A binder for a helical surface must satisfy two kinds of chemistry at once, covering hydrocarbon side chains while finding partners for the polar groups around them. The site here, on a HEPN domain-containing protein from Alphaproteobacteria, mixes both kinds along its helices and adjoining loops. All the structures and binding effects that follow come from calculation, and none from experiment.

Target sequence: MINNSEQFEIEIILSYLNSNSEKIFNEIILAKKNNMWATIIVFSLTILDNIFHQDDTDDLVDGLELNNIKYSKDISWLRKKRNEILHYENSENDESIGFFNDEDLKKDSFKAYDILCKNLIKLHKSRNI

Starting design, an 80-residue minibinder: LIEEAEEVAEEVATKLEDPKVSIDTNYDLLMELYKKLDVAEAAADSEEEAAEIKALKKRADSLLAAFLRRMRRRRAERRR

Predicted complex (target, then binder):
Amino acid sequence: MINNSEQFEIEIILSYLNSNSEKIFNEIILAKKNNMWATIIVFSLTILDNIFHQDDTDDLVDGLELNNIKYSKDISWLRKKRNEILHYENSENDESIGFFNDEDLKKDSFKAYDILCKNLIKLHKSRNI
Amino acid sequence: LIEEAEEVAEEVATKLEDPKVSIDTNYDLLMELYKKLDVAEAAADSEEEAAEIKALKKRADSLLAAFLRRMRRRRAERRR
């Protein structure tokens, strides 16, 4: 169940996104409802990377703000977590599959979603100054 | 509670008309409005309060649409 302030935040975010990113964001919302933690992590970075590499960033503030976000600790962390999911290795030791621990993965997915929304809102405000 | 949210809605309505008010200020006020709606909904215990909150929510959504419309207009002006 989404409260009013969460819905407001989502409406602001959706107003920013291009058609493909909007589809991916709606899939993230569905993943949250269905406890699909890895999906949230992977798709959160997918949206952000698409924005970082778009040719139409001329609607954003100058490149300094975009670079500050792109190279932040939060994005570095998110990229590491996404890479752990994408480059999952079969190992002789099952303990190497730590991201499959549901509690850790859930916690990481909440942080990933927070990073996504926080930075999309920041870009929204910068774009419209 | 409802009265507080109504006061914020009036402030948003006024400040959206003023082109000198920053995007950050309008965003923060709209966020405050929706948060006060959350609190009012949680505290509501009568049909009258629920109806007032529903009406205020519709007003808040209208103010949000106006905010987004002004953002689209500003982007169009900047491309010139």
């Amino acid at each position: 169940m989404i409260n009013n302030s969460e819905q407001f935040e989502i409406e602001i975010i959706l107003s920013y996104l291009n058609s493909n990113s909007e589809k991916i964001f709606n899939e993230i919302i569905l993943a949250k409802k269905n406890n699909m933690w890895a999906t949230i992590i992977v798709f959160s970075l997918t949206i952000l990377d698409n924005i970082f590499h778009q040719d139409d960033t001329d609607d954003l503030v100058d490149g300094l703000e975009l670079n500050n976000i792109k190279y932040s600790k939060d994005i570095s962390w998110l990229r590491k977590k996404r890479n752990e999911i994408l480059h999952y290795e079969n190992s002789e030791n099952d303990e190497s599959i730590g991201f499959f621990n549901d509690e850790d993965l859930k916690k990481d997915s909440f942080k990933a979603y927070d990073i996504l929304c926080k930075n999309l809102i920041k870009l929204h405000k910068s774009r419209n100054i | 509670l409802i009265e507080e949210a109504e006061e914020v809605a009036e402030e948003v309505a006024t400040k959206l008309e003023d082109p000198k008010v920053s995007i950050d200020t309008n965003y923060d006020l709209l966020m405050e409005l929706y948060k006060k709606l959350d609190v009012a909904e949680a505290a509501a215990d009568s049909e009258e309060e629920a109806a007032e909150i529903k009406a205020l929510k519709k007003r808040a959504d209208s103010l949000l649409a106006a905010f987004l419309r002004r953002m689209r207009r500003r982007r169009a002006e900047r491309r010139r």

The binder presents its second and third helices to the target, spanning from N3, N4 and S5, across F8 and I12, to the tail around K125 and N128. Each round edits the reference, meaning the best design so far, which is initially the starting design.

Round 1 makes the edit D24E in the binder's second helix, where the aspartate only grazes the target's K125. Computed binding goes down, and the edit is dropped. The glutamate finds no lasting partner, the binder shifts, and its Y27 loses touch with the target's I121 and K125. The longer acid may fit poorly here.

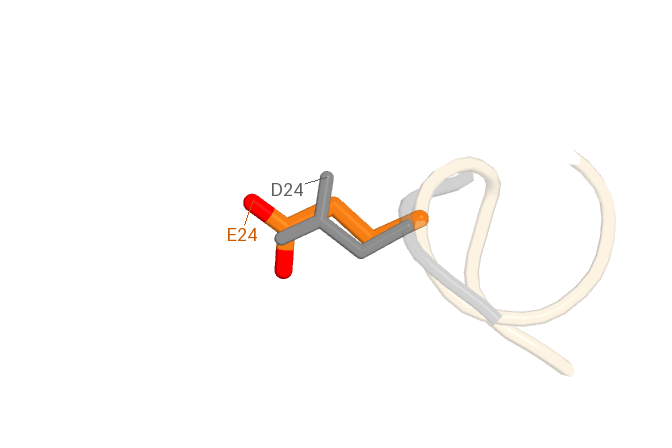
D24E, with the old binder laid onto the new pose and no target residue near enough to draw; close-ups show old side chains in gray, new ones in orange and target residues in blue. Dashes in these pictures mark polar contacts in a single prediction; the text follows the consensus of the predictions, so the two can differ.

Round 2 combines K20S, D24N and M31F. Binder K20 lies in a loop without steady target contact, D24 brushes K125, and M31 rests on the target's F8. The variant scores above the reference in predicted binding and replaces it. S20 stays out of the interface, while N24 lies against K125 and hydrogen-bonds to its backbone and to N128. F31 covers S5, F8 and E9. An amide can donate hydrogen bonds that a carboxylate cannot, and a ring offers a broad face, but this round cannot divide the credit.

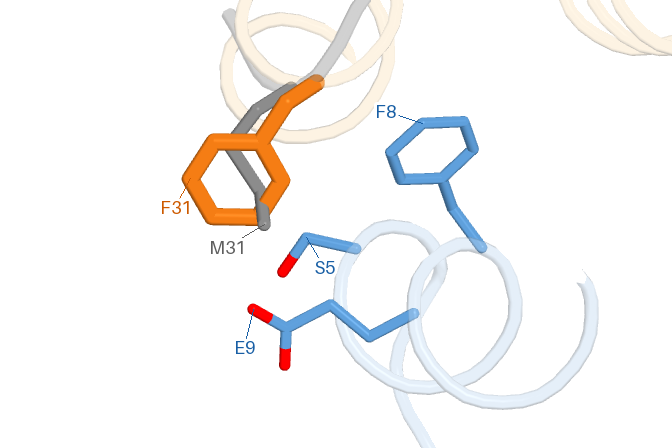
M31F with target residues S5, F8 and E9.

Round 3 tries L68F in the third helix, where leucine hardly reaches the target's I12 and S15. Computed binding goes up, and F68 joins the reference. The ring settles against E11, I12 and S15, probably filling space that leucine leaves open.

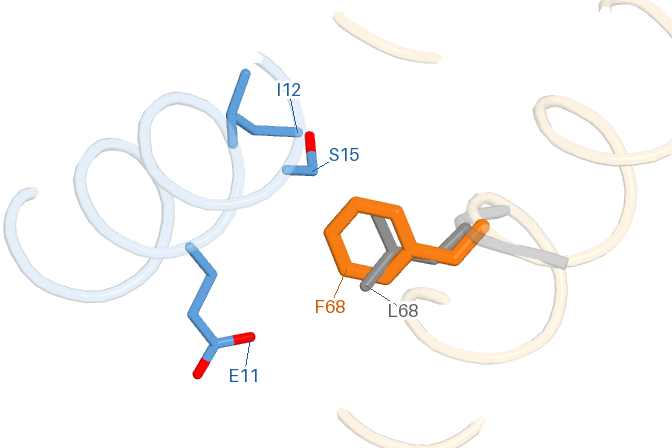
L68F with target residues E11, I12 and S15.

Round 4 brings N24Q, Y27F and L64H. N24 bonds to the target's K125 backbone, Y27 lies across F8, I12, I121 and K125, and L64 touches F8. The set is predicted to be very harmful and is discarded. No reliable binding pose emerges, so there are no new contacts to read. A longer amide or a polar ring beside F8 could be responsible, but neither is tested alone.

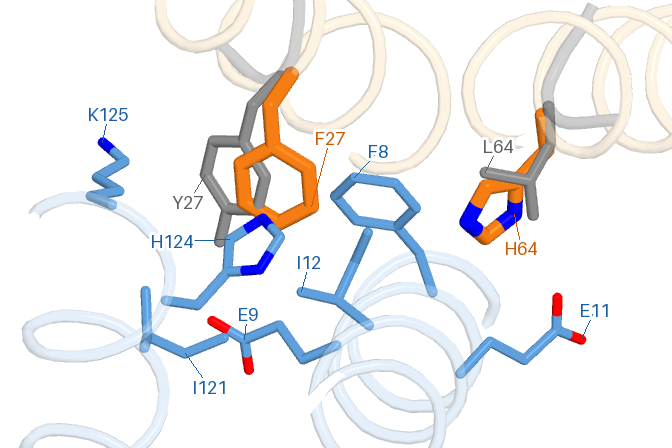
Y27F and L64H, laid onto the earlier design's pose, with target residues F8, E9, E11, I12, I121, H124 and K125.

Round 5 introduces L37K at a second-helix leucine that just skims the target's N4. Computed binding falls steeply, so leucine stays. Again the model cannot place the binder with confidence. Losing so slight a contact hardly explains this; the charge may instead disturb a partly buried position.

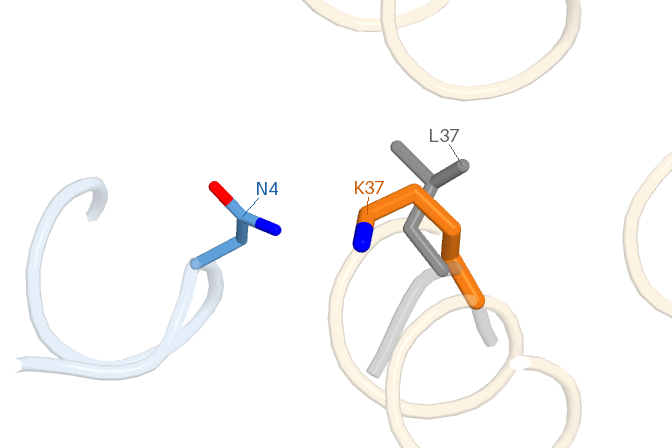
L37K with target residue N4.

In round 6 the edit is I23L, at a second-helix residue resting on the target's N128. It is predicted to be helpful and is carried forward. Leucine keeps that contact, while the binder's R74 gains a hydrogen bond to the N128 backbone and its M71 leaves H124. Leucine suits helices better than beta-branched isoleucine and may seat this end more comfortably, though the contacts do not settle the cause.

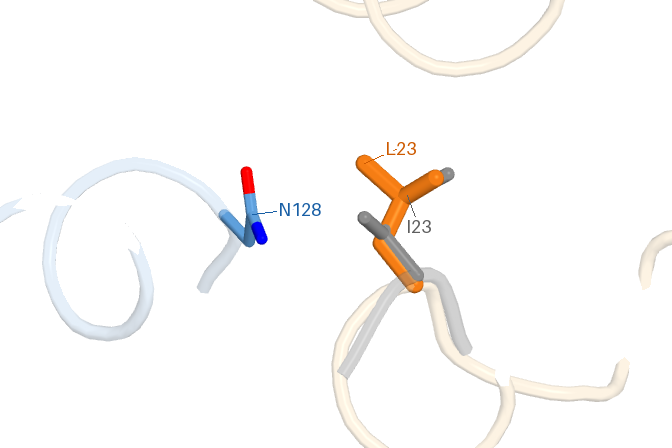
I23L with target residue N128.

Round 7 tests L37M, with the leucine now lying against the target's N4. The edit is predicted to be harmless, but brings no gain and is not kept. Methionine touches N4 too, although hydrogen bonds from binder K57 and R74 lapse. Set beside the lysine result, this suggests that nonpolar character matters more here than exact shape.

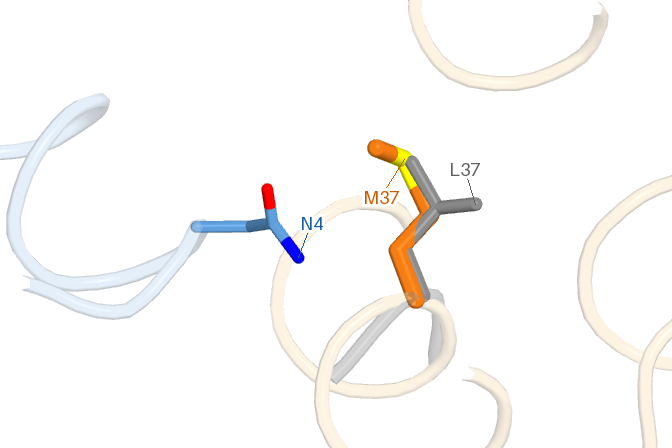
L37M with target residue N4.

Round 8 joins L23F, F31M and F68L. Binder L23 touches N128, F31 covers S5, F8 and E9, and F68 covers E11, I12 and S15. In predicted binding the variant scores far below the reference, which stands. F23 still meets N128, but M31 retains only F8 and L68 scarcely reaches the target. Losing both rings from this helix face is a likely cause, although F23 may contribute.

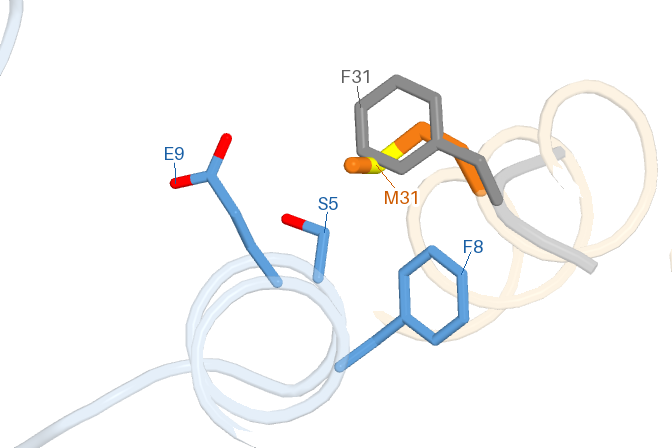
F31M with target residues S5, F8 and E9.

Round 9 applies D38E, L64P and M71R. Binder D38 hydrogen-bonds to the side chains and backbone of the target's N4 and S5, L64 contacts F8 and E11, and M71 grazes S15, H124 and N128. Computed binding goes down sharply, and all are rejected. E38 bonds only to S5 and P64 has no steady contact, while R71 forms hydrogen bonds to S15 and H124. Proline probably distorts the third helix, and the lost bonds to N4 may add to the cost.

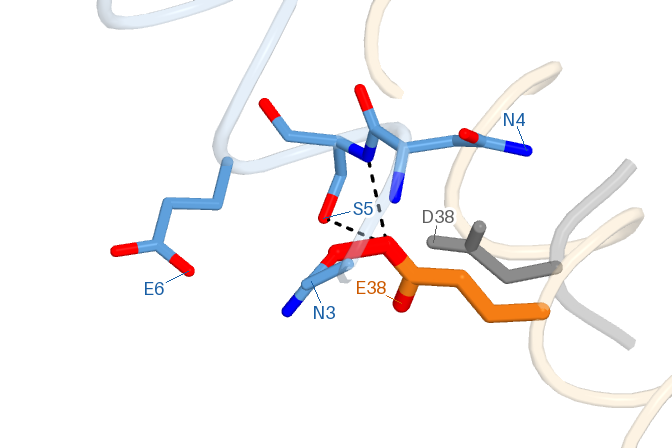
D38E with target residues N3, N4, S5 and E6.

Round 10 makes Y27I, replacing a ring that spans the target's F8, I12, I121, H124 and K125. The variant scores about level with the reference in predicted binding, and tyrosine remains. Isoleucine touches only H124, while binder R75 and R78 find new hydrogen bonds to H124 and the N128 backbone. These may compensate, but the contacts do not readily explain why so much packing is dispensable.

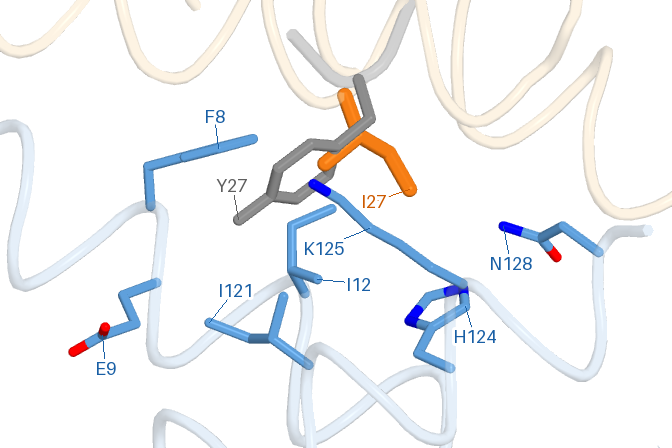
Y27I with target residues F8, E9, I12, I121, H124, K125 and N128.

Round 11 examines N24W, where the asparagine links the target's K125 backbone and N128. Computed binding drops a long way, and N24 is retained. Tryptophan lies against H124 and K125 and keeps the backbone bond, but not the bond to N128, and binder L23 moves from N128 to I129. The bulky ring seems to disturb the fit against the target's tail.

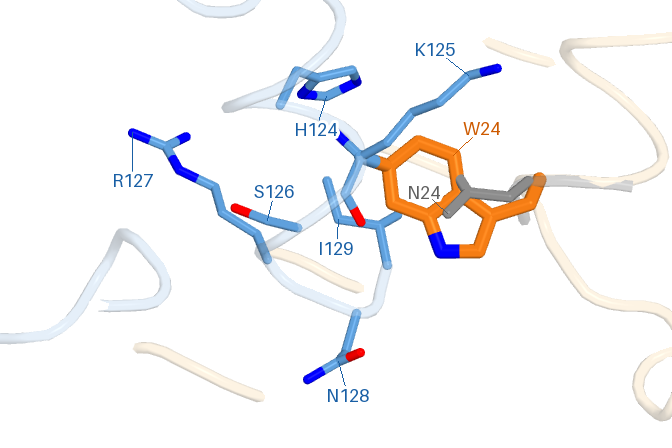
N24W with target residues H124, K125, S126, R127, N128 and I129.

Round 12 turns to E41T, at a second-helix glutamate hydrogen-bonded to the target's N4. Computed binding is essentially unchanged, as is the reference. Threonine barely reaches N4, and binder K57 now touches that residue without bonding to it. These peripheral bonds may be worth little because water can replace them.

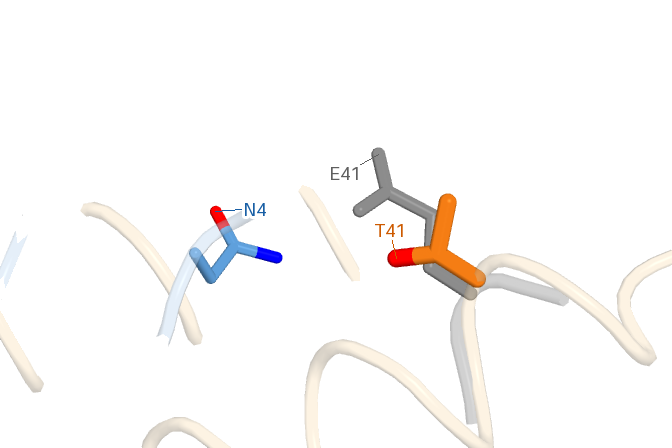
E41T with target residue N4.

Round 13 groups Y34L, F67L and M71R. Binder Y34 covers N4, S5 and F8, F67 meets I12 and H124, and M71 lightly touches S15, H124 and N128. The combination is predicted to be severely harmful and is set aside. It yields no trustworthy pose. Shrinking both rings could leave the interface underfilled, but R71 cannot be cleared of blame.

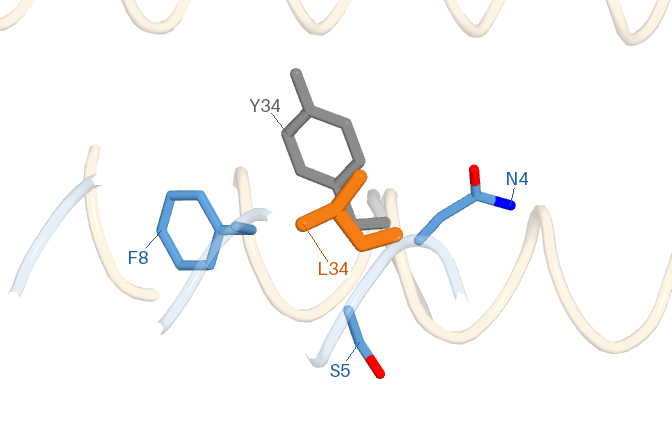
Y34L, laid onto the earlier design's pose, with target residues N4, S5 and F8.

Round 14 consists of Y34N, D38N and R78A. Y34 and D38 hold the region around the target's N4 and S5, while R78 bonds to the backbone of R127 and I129. Predicted binding lands far below that of the reference, which is kept. The binder adopts a different pose, with N34 touching only F8, N38 bonding only to S5, and A78 detached. Aspartate suits the free backbone NH groups at the start of a target helix, so losing its charge may matter, but both ends of the interface change together.

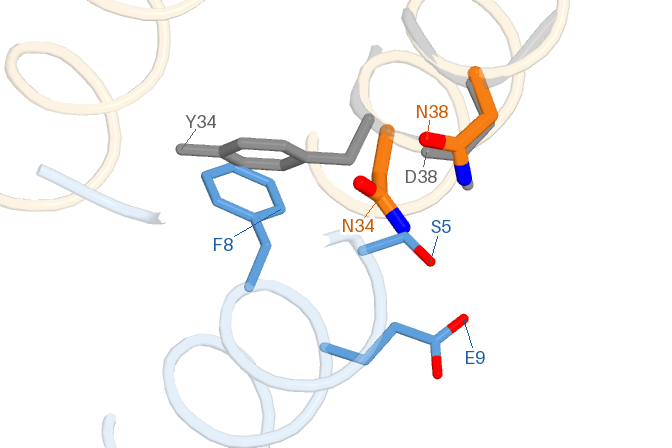
Y34N and D38N, with the old binder laid onto the new pose, and target residues S5, F8 and E9.

Round 15 makes F31M alone, removing the ring that lies on the target's S5, F8 and E9. Computed binding goes down heavily, so phenylalanine stays. Methionine reaches F8, E9 and I12 but leaves S5, and binder R78 loses its bond to R127. This isolates the value of F31, whose rigid, flat face probably fits better than a flexible chain.

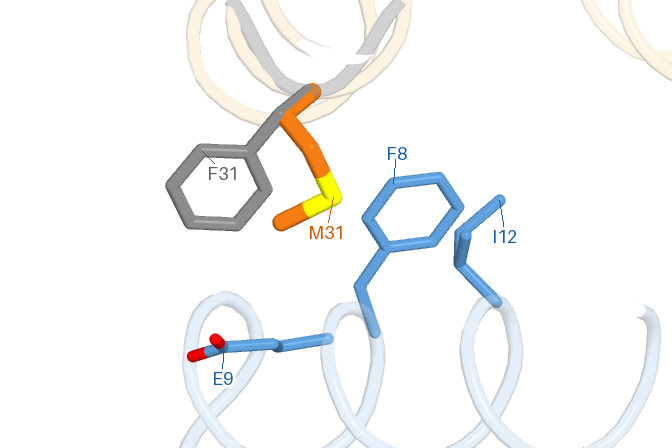
F31M, with the old binder laid onto the new pose, and target residues F8, E9 and I12.

Round 16 tries L30I at another second-helix residue touching the target's F8. The edit is predicted to be harmless without being helpful, and is not adopted. Isoleucine keeps the contact, though binder R74 loses its bond to N128. Either isomer appears to supply enough hydrocarbon.

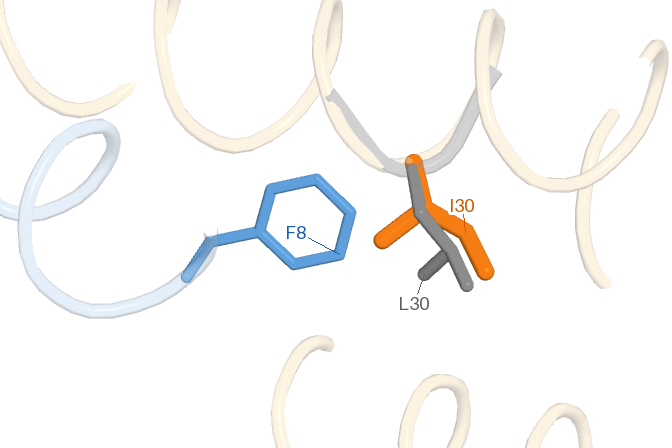
L30I with target residue F8.

Round 17 makes K35R, where the binder's lysine only brushes the target's S5. Computed binding holds about steady, and the reference stands. Arginine makes the same glancing contact, as might be expected of a like-charged exchange at the rim.

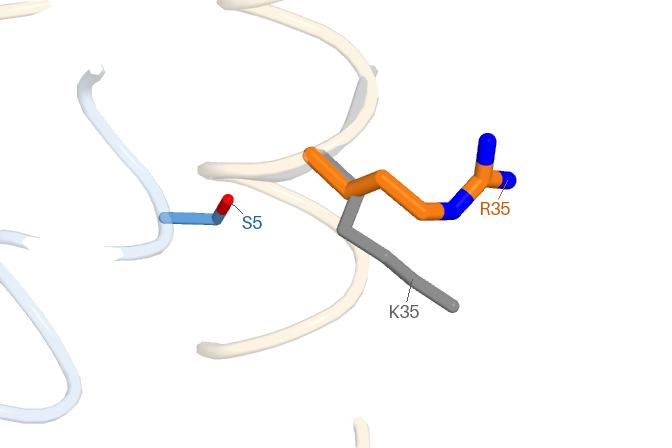
K35R with target residue S5.

The best design overall is the reference from round 6, carrying K20S, I23L, D24N, M31F and L68F. It scores far above the start in predicted binding, with a confidently modelled interface.

Final design: LIEEAEEVAEEVATKLEDPSVSLNTNYDLLFELYKKLDVAEAAADSEEEAAEIKALKKRADSLLAAFFRRMRRRRAERRR

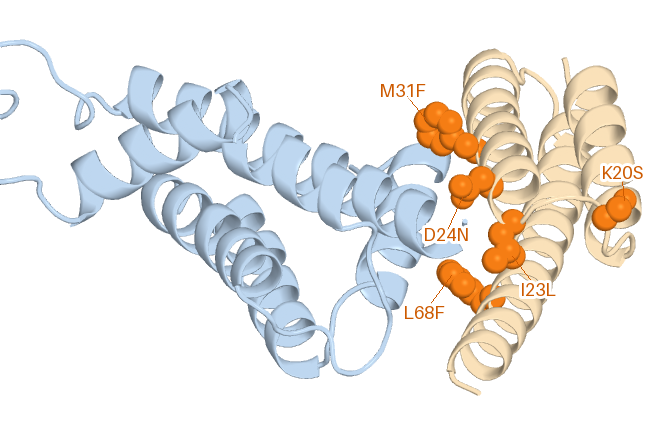
The final complex, with the target in pale blue, the binder in pale orange and the side chains that differ from the start as orange spheres.

The predictions favor a binder that covers the target's F8 and I12 helix face with aromatic and aliphatic side chains and secures both ends with hydrogen bonds. Phenylalanine at binder positions 31 and 68 has the clearest support. Near the target's tail, the favored residues are leucine at 23 and a compact asparagine at 24, able to reach K125 and N128. Y34, D38, L64, F67 and R78 also appear worth keeping, although they are only ever changed in combination with other edits.

Positions 27, 30, 35 and 41 accept the single substitutes tried, and 37 accepts nonpolar methionine. The predictions argue against lysine at 37, glutamate or tryptophan at 24, methionine at 31 and, less directly, proline within the third helix.